User: The target is FMN-binding protein.

Target sequence: MPLERAGRERVWRADSEGWFIVDQVLGKHELITYALALGRDGRVRGLEILEYRESHGGQVREGGWRAQFLGKNADDPLQLDRDIANISGATLSCRHVTEGVKRLLGLHERELRQR

Starting binder: DELRIEIDEPLSLSSIFEVLSQIKDRFSLDAIEEIVALLFFFFDAPEEGSTIEVETPSGAKIRVYVKGGRLYLYLRDADGKRLRLIIPVPRGRR

This is the structural model for those sequences.
Amino acid sequence: MPLERAGRERVWRADSEGWFIVDQVLGKHELITYALALGRDGRVRGLEILEYRESHGGQVREGGWRAQFLGKNADDPLQLDRDIANISGATLSCRHVTEGVKRLLGLHERELRQR
Amino acid sequence: DELRIEIDEPLSLSSIFEVLSQIKDRFSLDAIEEIVALLFFFFDAPEEGSTIEVETPSGAKIRVYVKGGRLYLYLRDADGKRLRLIIPVPRGRR
């Protein structure tokens, strides 16, 4: 089922499972493409970096860093050095991916869940 | 030259992310997105016997079908790279 974009994100929905969202955020100089899966309960079930074009900051692709997002929902802070640990040398990428996830959780709560 | 992925657990959001982790650096973004879209289609409508064939803008050709309670996905991209994915699907609806 194709999706309609309200912004930069692309959204797929499966009534039995939840939502899969592809979005982009700016790293330092290039766009980072990431995927976020939300369960029917609105909680993060997965985060993956699909395309990372910069020479630095790629540590955000590591499973350990991404795993911090599992179980987060729209009510969580989703803020570096609060509930999401930073990676030294990758702060802009970490910050911007974290902000993107928080935005998508808000979008889900306000709009996607209502559908 | 063929990436082979066989998943033992039924298709789910978590199994999709297992697949993504293996393909994210091997195929173009549009091929990856189409694979996910096809898998999502089969969450709610796992009809056996039908075959879907798609070509992506980057030239990836994808064939997907369900047989014997399993989804089979085959991809060949414009560079000749190939994927063979086999994953169990939930029992079909009535």

All structures and binding effects here are computed predictions, not measurements.

How would you characterise the effect of Leu29Trp in the binder?

Advisor: Predicted binding is greatly impaired. Leu29, on the binder's second helix, rests against target Thr33 and Leu50. Tryptophan meets target Arg10 instead, while binder Leu13 and Phe17 lose some packing, suggesting that the ring is too big for the original site. The starting design remains the parent.

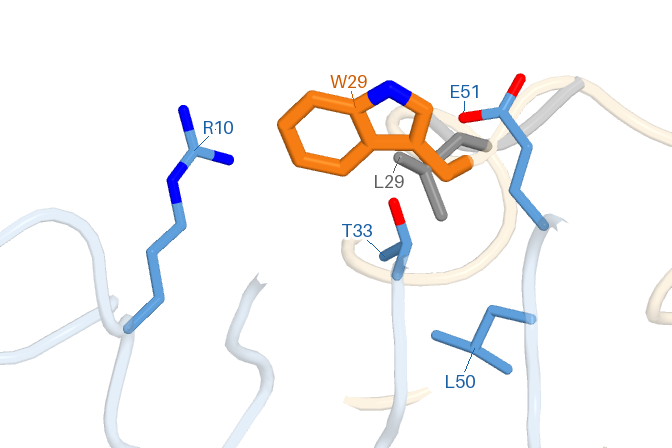
Leu29Trp is shown with the old side chain in gray, the new one in orange, and target Arg10, Thr33, Leu50 and Glu51 in blue. Here and below, any dashes link polar atoms that lie close in one sampled model; the description keeps to bonds found in a majority of the models.

User: With Leu20Met and Phe40Tyr, would the binder be stronger or weaker?

Advisor: Much weaker, by prediction. On the first helix, Met20 keeps leucine's contacts with target Phe20 and Leu50 and adds Ala35. On the second, Tyr40 loses target Trp19, and binder Asp44 loses its hydrogen bonds to target Ser16. Either change could be responsible, and neither is kept.

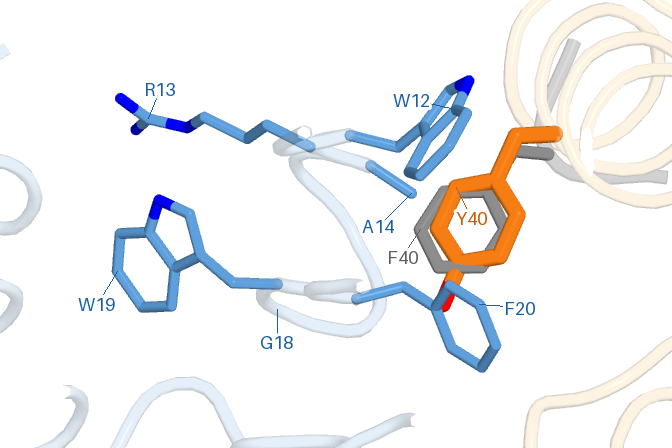
Phe40Tyr is shown with target Trp12, Arg13, Ala14, Trp19 and Phe20.

User: Would swapping the parent for the Lys24Arg, Phe41Gly mutant improve our hit?

Advisor: Yes, a predicted improvement, and it becomes the parent. Arg24, on the first helix, keeps lysine's salt bridge to target Glu48. Despite nearby positive charges, it also lies against target Arg61 and hydrogen-bonds to its backbone. That plausibly helps, although Phe41Gly, with no steady target contact before or after, may contribute too.

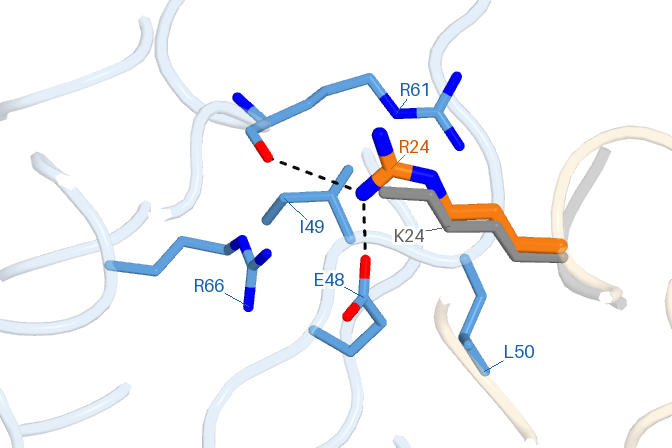
Lys24Arg is shown with target Glu48, Arg61 and Arg66.

User: Do Ser12Thr and Phe17Gln make this a weaker binder?

Advisor: Yes, far weaker in the model, so the parent stays. Phe17, on the first helix, covers target Phe20, Ala35 to Ala37 and Gly46 to Glu48. Glutamine hydrogen-bonds to target Glu48 and the Leu47 backbone but gives up most of that coverage, probably a poor trade. Binder loop position 12 only grazes target Glu17 either way.

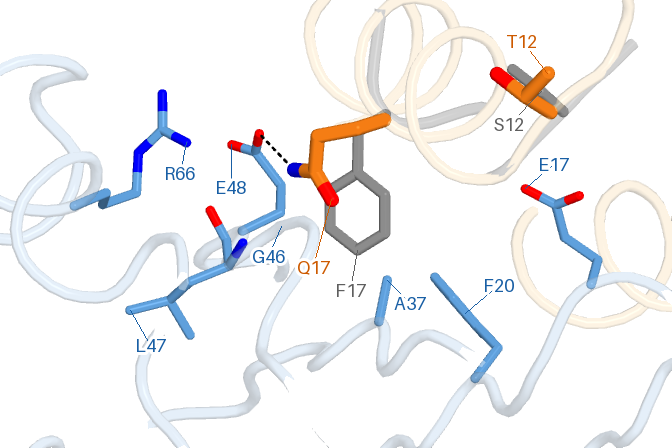
Phe17Gln and Ser12Thr are shown with target Glu17, Phe20, Gly46, Leu47 and Glu48.

User: What is the binding outcome of Ile16Trp?

Advisor: Computed binding is severely impaired, and the change is dropped. Ile16, on the first helix, only brushes target Phe20, whereas tryptophan presses against it. The contacts do not explain the loss.

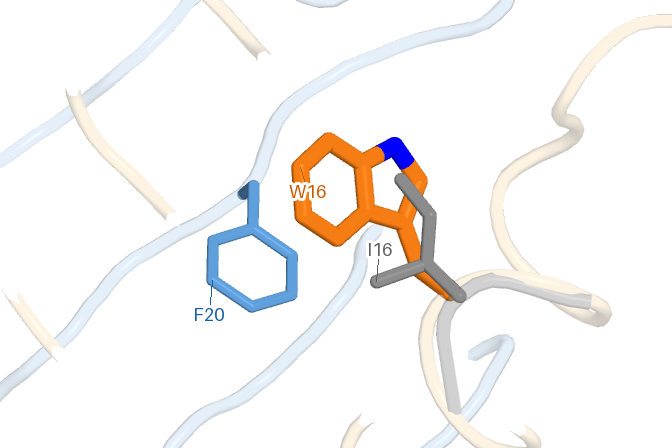
Ile16Trp is shown beside target Phe20.

User: If Leu11Ala and Arg24Ile were made, would you call the result stronger or weaker?

Advisor: Far weaker, as modelled, so neither is kept. Ile24 touches target Glu48 and Leu50 but cannot form arginine's salt bridge or its hydrogen bond to target Arg61, which is the likely cost. Binder loop position 11 stays in marginal contact with target Glu17, though its share is not isolated.

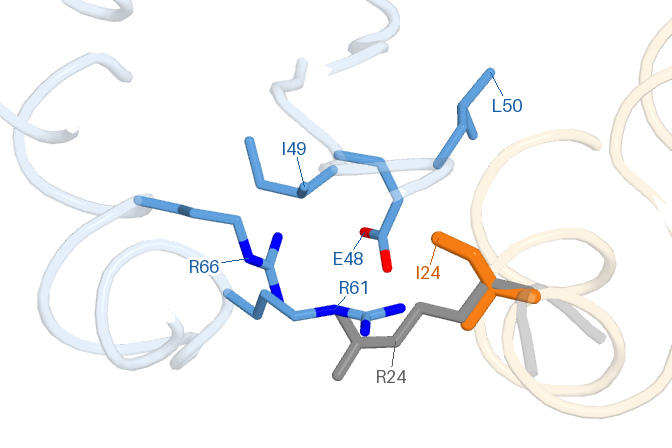
Arg24Ile is shown with target Glu48, Leu50 and Arg61.

User: Would the Ala37Glu, Phe43Leu mutant improve on the parent?

Advisor: No, a predicted setback, and the parent stands. Both changes are on the second helix. Glu37 keeps alanine's contact with target Trp12 and adds a salt bridge to target Arg10. Leu43, like phenylalanine, touches target Ala14 and Glu17. These contacts offer no clear reason for the decline.

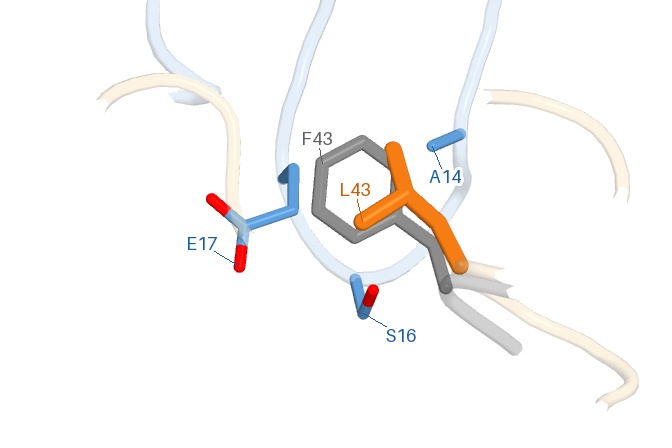
Phe43Leu is shown with target Ala14, Ser16 and Glu17.

User: Does Phe40Ile weaken binding?

Advisor: No, predicted binding is stronger, and this becomes the parent. Ile40 retains target Trp12, Ala14 and Phe20 while letting go of Arg13, and binder Asp44 loses its hydrogen bonds to the backbone of target Asp15 and Ser16. With no contact gained, the cause is unclear, but a compact hydrophobic side chain may fit more comfortably.

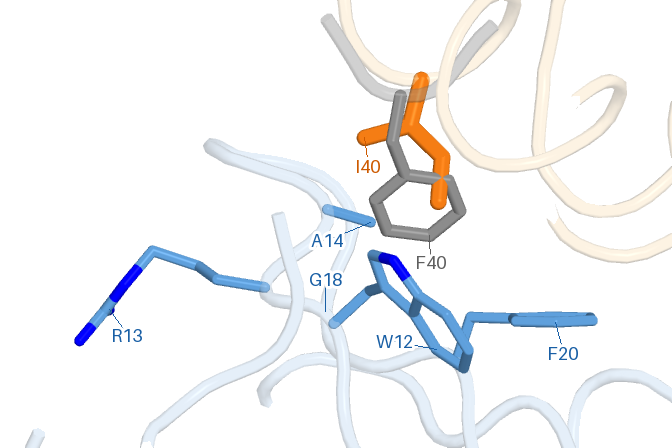
Phe40Ile is shown with target Trp12, Arg13, Ala14 and Phe20.

User: How would you characterise Leu13Phe together with Asp44Asn?

Advisor: Modelled binding improves, and both changes carry forward. On the first helix, Leu13 touches target Glu17 and Ala37; phenylalanine also reaches Ala14, Gly18, Trp19, Phe20 and Arg45. In the loop after the second helix, Asn44 removes a negative charge beside target Asp15 and hydrogen-bonds to the backbone of target Arg13 and Asp15. Broader packing and reduced repulsion could both help.

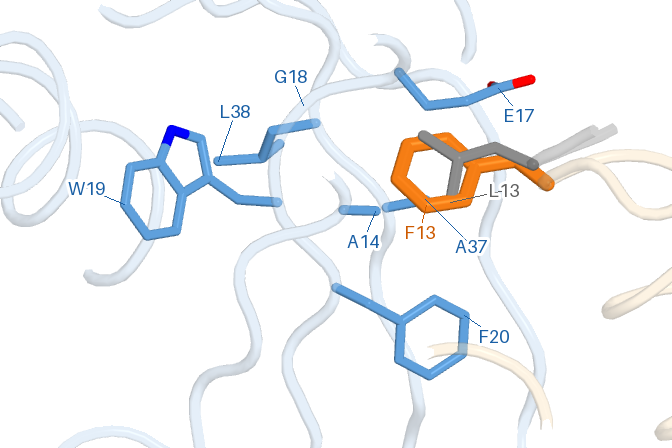
Leu13Phe is shown with target Ala14, Glu17, Gly18, Trp19, Phe20 and Ala37.

User: Would Ala37Glu alone give a stronger or weaker binder?

Advisor: Neither; the prediction is comparable to the parent, which stays. Glu37 again keeps target Trp12 and pairs with target Arg10, while binder Glu33 loses contact with target Val22. The salt bridge may only repay the cost of drawing its charges out of water.

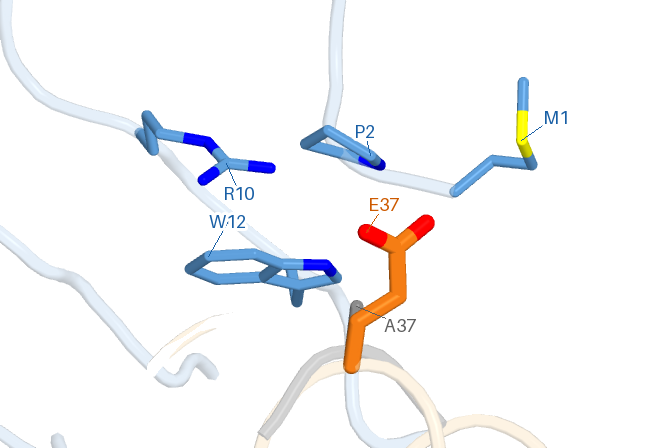
Ala37Glu is shown with target Arg10 and Trp12.

User: Would replacing the parent with the Phe43Leu, Asp79Lys mutant improve our hit?

Advisor: No, it is predicted to be a lateral move and is not adopted. Leu43 keeps target Ala14 but loses Glu17, and binder loop position 79 has no lasting target contact in either form. The earlier setback from Ala37Glu with Phe43Leu may therefore depend on that pairing or on the earlier parent.

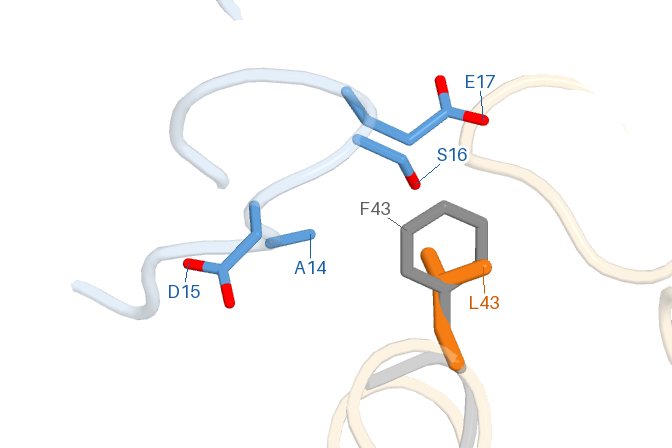
Phe43Leu is shown with target Ala14, Asp15, Ser16 and Glu17.

User: Do Phe13Leu, Phe17His and Leu29Phe make the binder weaker?

Advisor: Yes, it is expected to be much weaker, and none is kept. Leu13 gives up target Trp19, Ala37 and Arg45, and His17 gives up target Phe20, Ala35 and Ala37. Phe29 keeps leucine's partners and adds target Val22. Thinner packing along the first helix is a likely cause, though the effects cannot be separated.

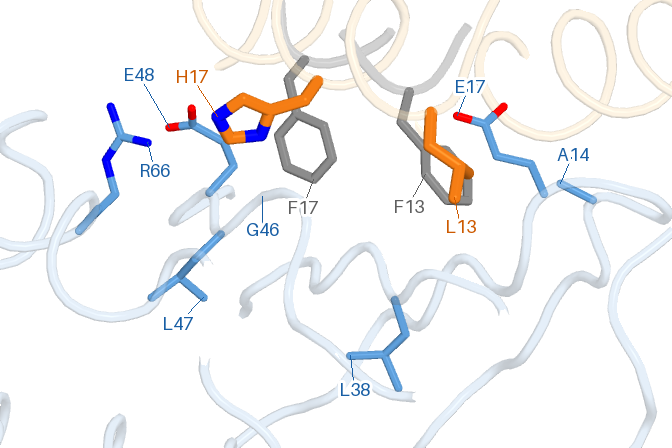
Phe13Leu and Phe17His are shown with target Ala14, Glu17, Gly46, Leu47 and Glu48.

User: What is the binding outcome of Phe13Met with Leu20Phe?

Advisor: Predicted binding is badly impaired, so the parent remains. Met13 loses target Ala14 and Trp19, although its backbone hydrogen-bonds to target Glu17. The new ring at binder position 20 keeps target Leu50 and adds target Phe20 and Ala35, but binder Arg24, Ile32 and Val36 all lose some packing. The ring may be crowding its neighbours.

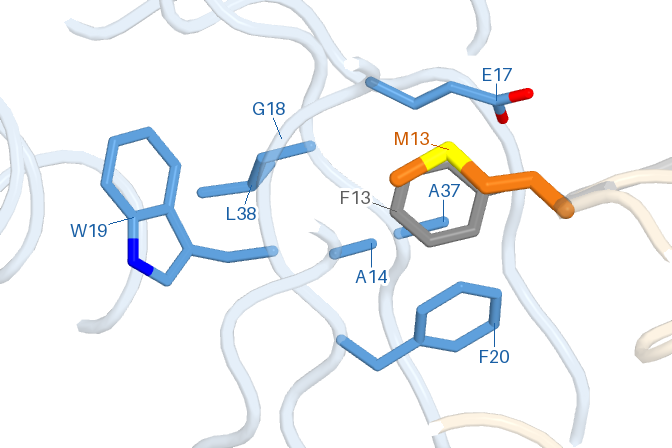
Phe13Met is shown with target Ala14, Glu17, Trp19, Phe20 and Ala37.

User: With Val36Ile, Val64Ala and Arg93Lys, would the result be stronger or weaker?

Advisor: Stronger, by prediction, and this mutant becomes the parent. Ile36, on the second helix, meets target Trp12 and Phe20 just as valine does, perhaps filling the space more fully. Binder position 64, on a strand, has no steady target contact, and binder Lys93 newly grazes target Ser16 from a loop. No single change can take the credit.

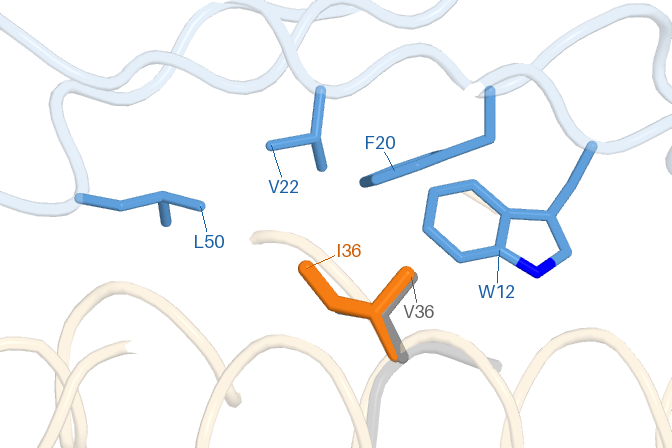
Val36Ile is shown with target Trp12, Phe20, Val22 and Leu50.

User: Would swapping the parent for the Leu20Lys, Leu29Ser mutant be an improvement?

Advisor: No, a large predicted setback, and the parent is retained. Both leucines touch target Leu50, and Leu29 also meets target Thr33 and Glu51. The mutant cannot be placed reliably on the target, so its contacts are unknown. Polar side chains presumably suit this hydrophobic spot poorly.

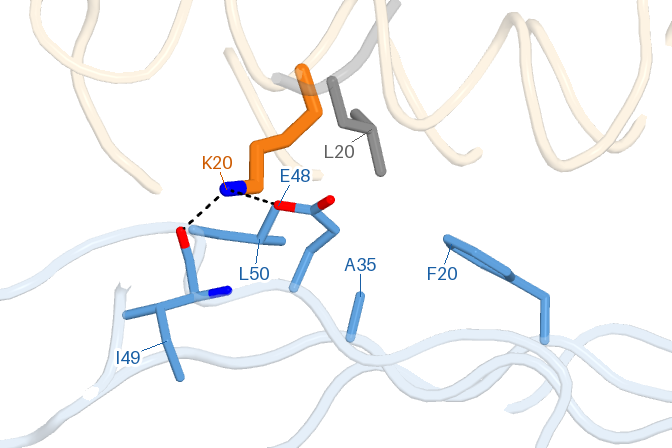
Leu20Lys is shown with target Phe20, Ala35, Glu48 and Leu50.

User: Do Phe13Pro and Arg24Asn weaken the binder?

Advisor: Yes, computed binding is far weaker, and both are dropped. Pro13 retains only target Glu17 from phenylalanine's broad footprint. Asn24 hydrogen-bonds to target Glu48 and the Ile49 backbone and touches Leu50, but loses the salt bridge and the hold on target Arg61. Both losses probably matter.

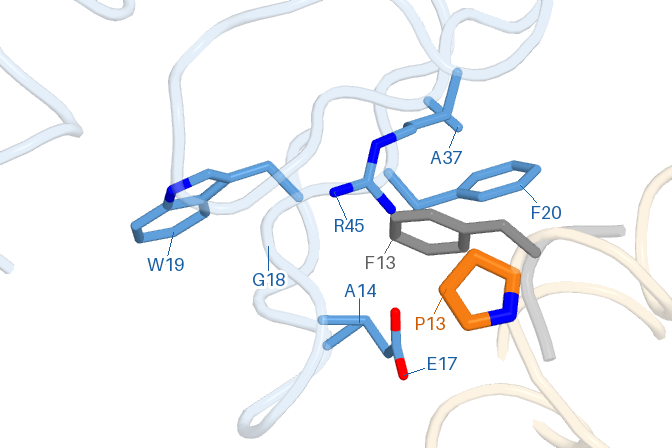
Phe13Pro is shown with target Ala14, Glu17, Trp19, Phe20, Ala37 and Arg45.

User: Which design is best overall, and what does this target want from a binder?

Advisor: The best carries Leu13Phe, Lys24Arg, Val36Ile, Phe40Ile, Phe41Gly, Asp44Asn, Val64Ala and Arg93Lys. It is predicted to bind far better than the start, with a confidently modelled interface.

Final binder: DELRIEIDEPLSFSSIFEVLSQIRDRFSLDAIEEIIALLIGFFNAPEEGSTIEVETPSGAKIRAYVKGGRLYLYLRDADGKRLRLIIPVPRGKR

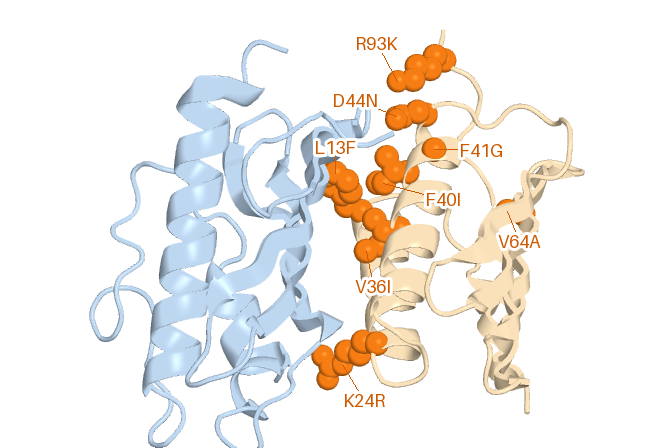
The final complex is shown with the target in pale blue, the binder in pale orange, and side chains that differ from the start as orange spheres.

The predictions favor two helices laying hydrophobic side chains across the target's strands, around Trp12, Phe20 and Leu50. On the binder, they favor broad aromatic coverage from Phe13 and Phe17, leucines at 20 and 29, and isoleucines at 36 and 40. Of the changes kept, only Phe40Ile is tested alone.

Around that core, they favor polar groups matched to the target: binder Arg24 reaching target Glu48 and the Arg61 backbone, and neutral Asn44 beside target Asp15. Binder Asp25 and Glu33 form salt bridges with target Arg61 and Arg10, respectively, though their value is untested.

They disfavor tryptophan at binder positions 16 and 29 and, on the evidence of combined changes, replacing Phe13, Phe17, Leu20 or Arg24. An extra contact or salt bridge does not by itself improve predicted binding, so the preferred side chain appears to be one that fits its site while preserving the hydrophobic core.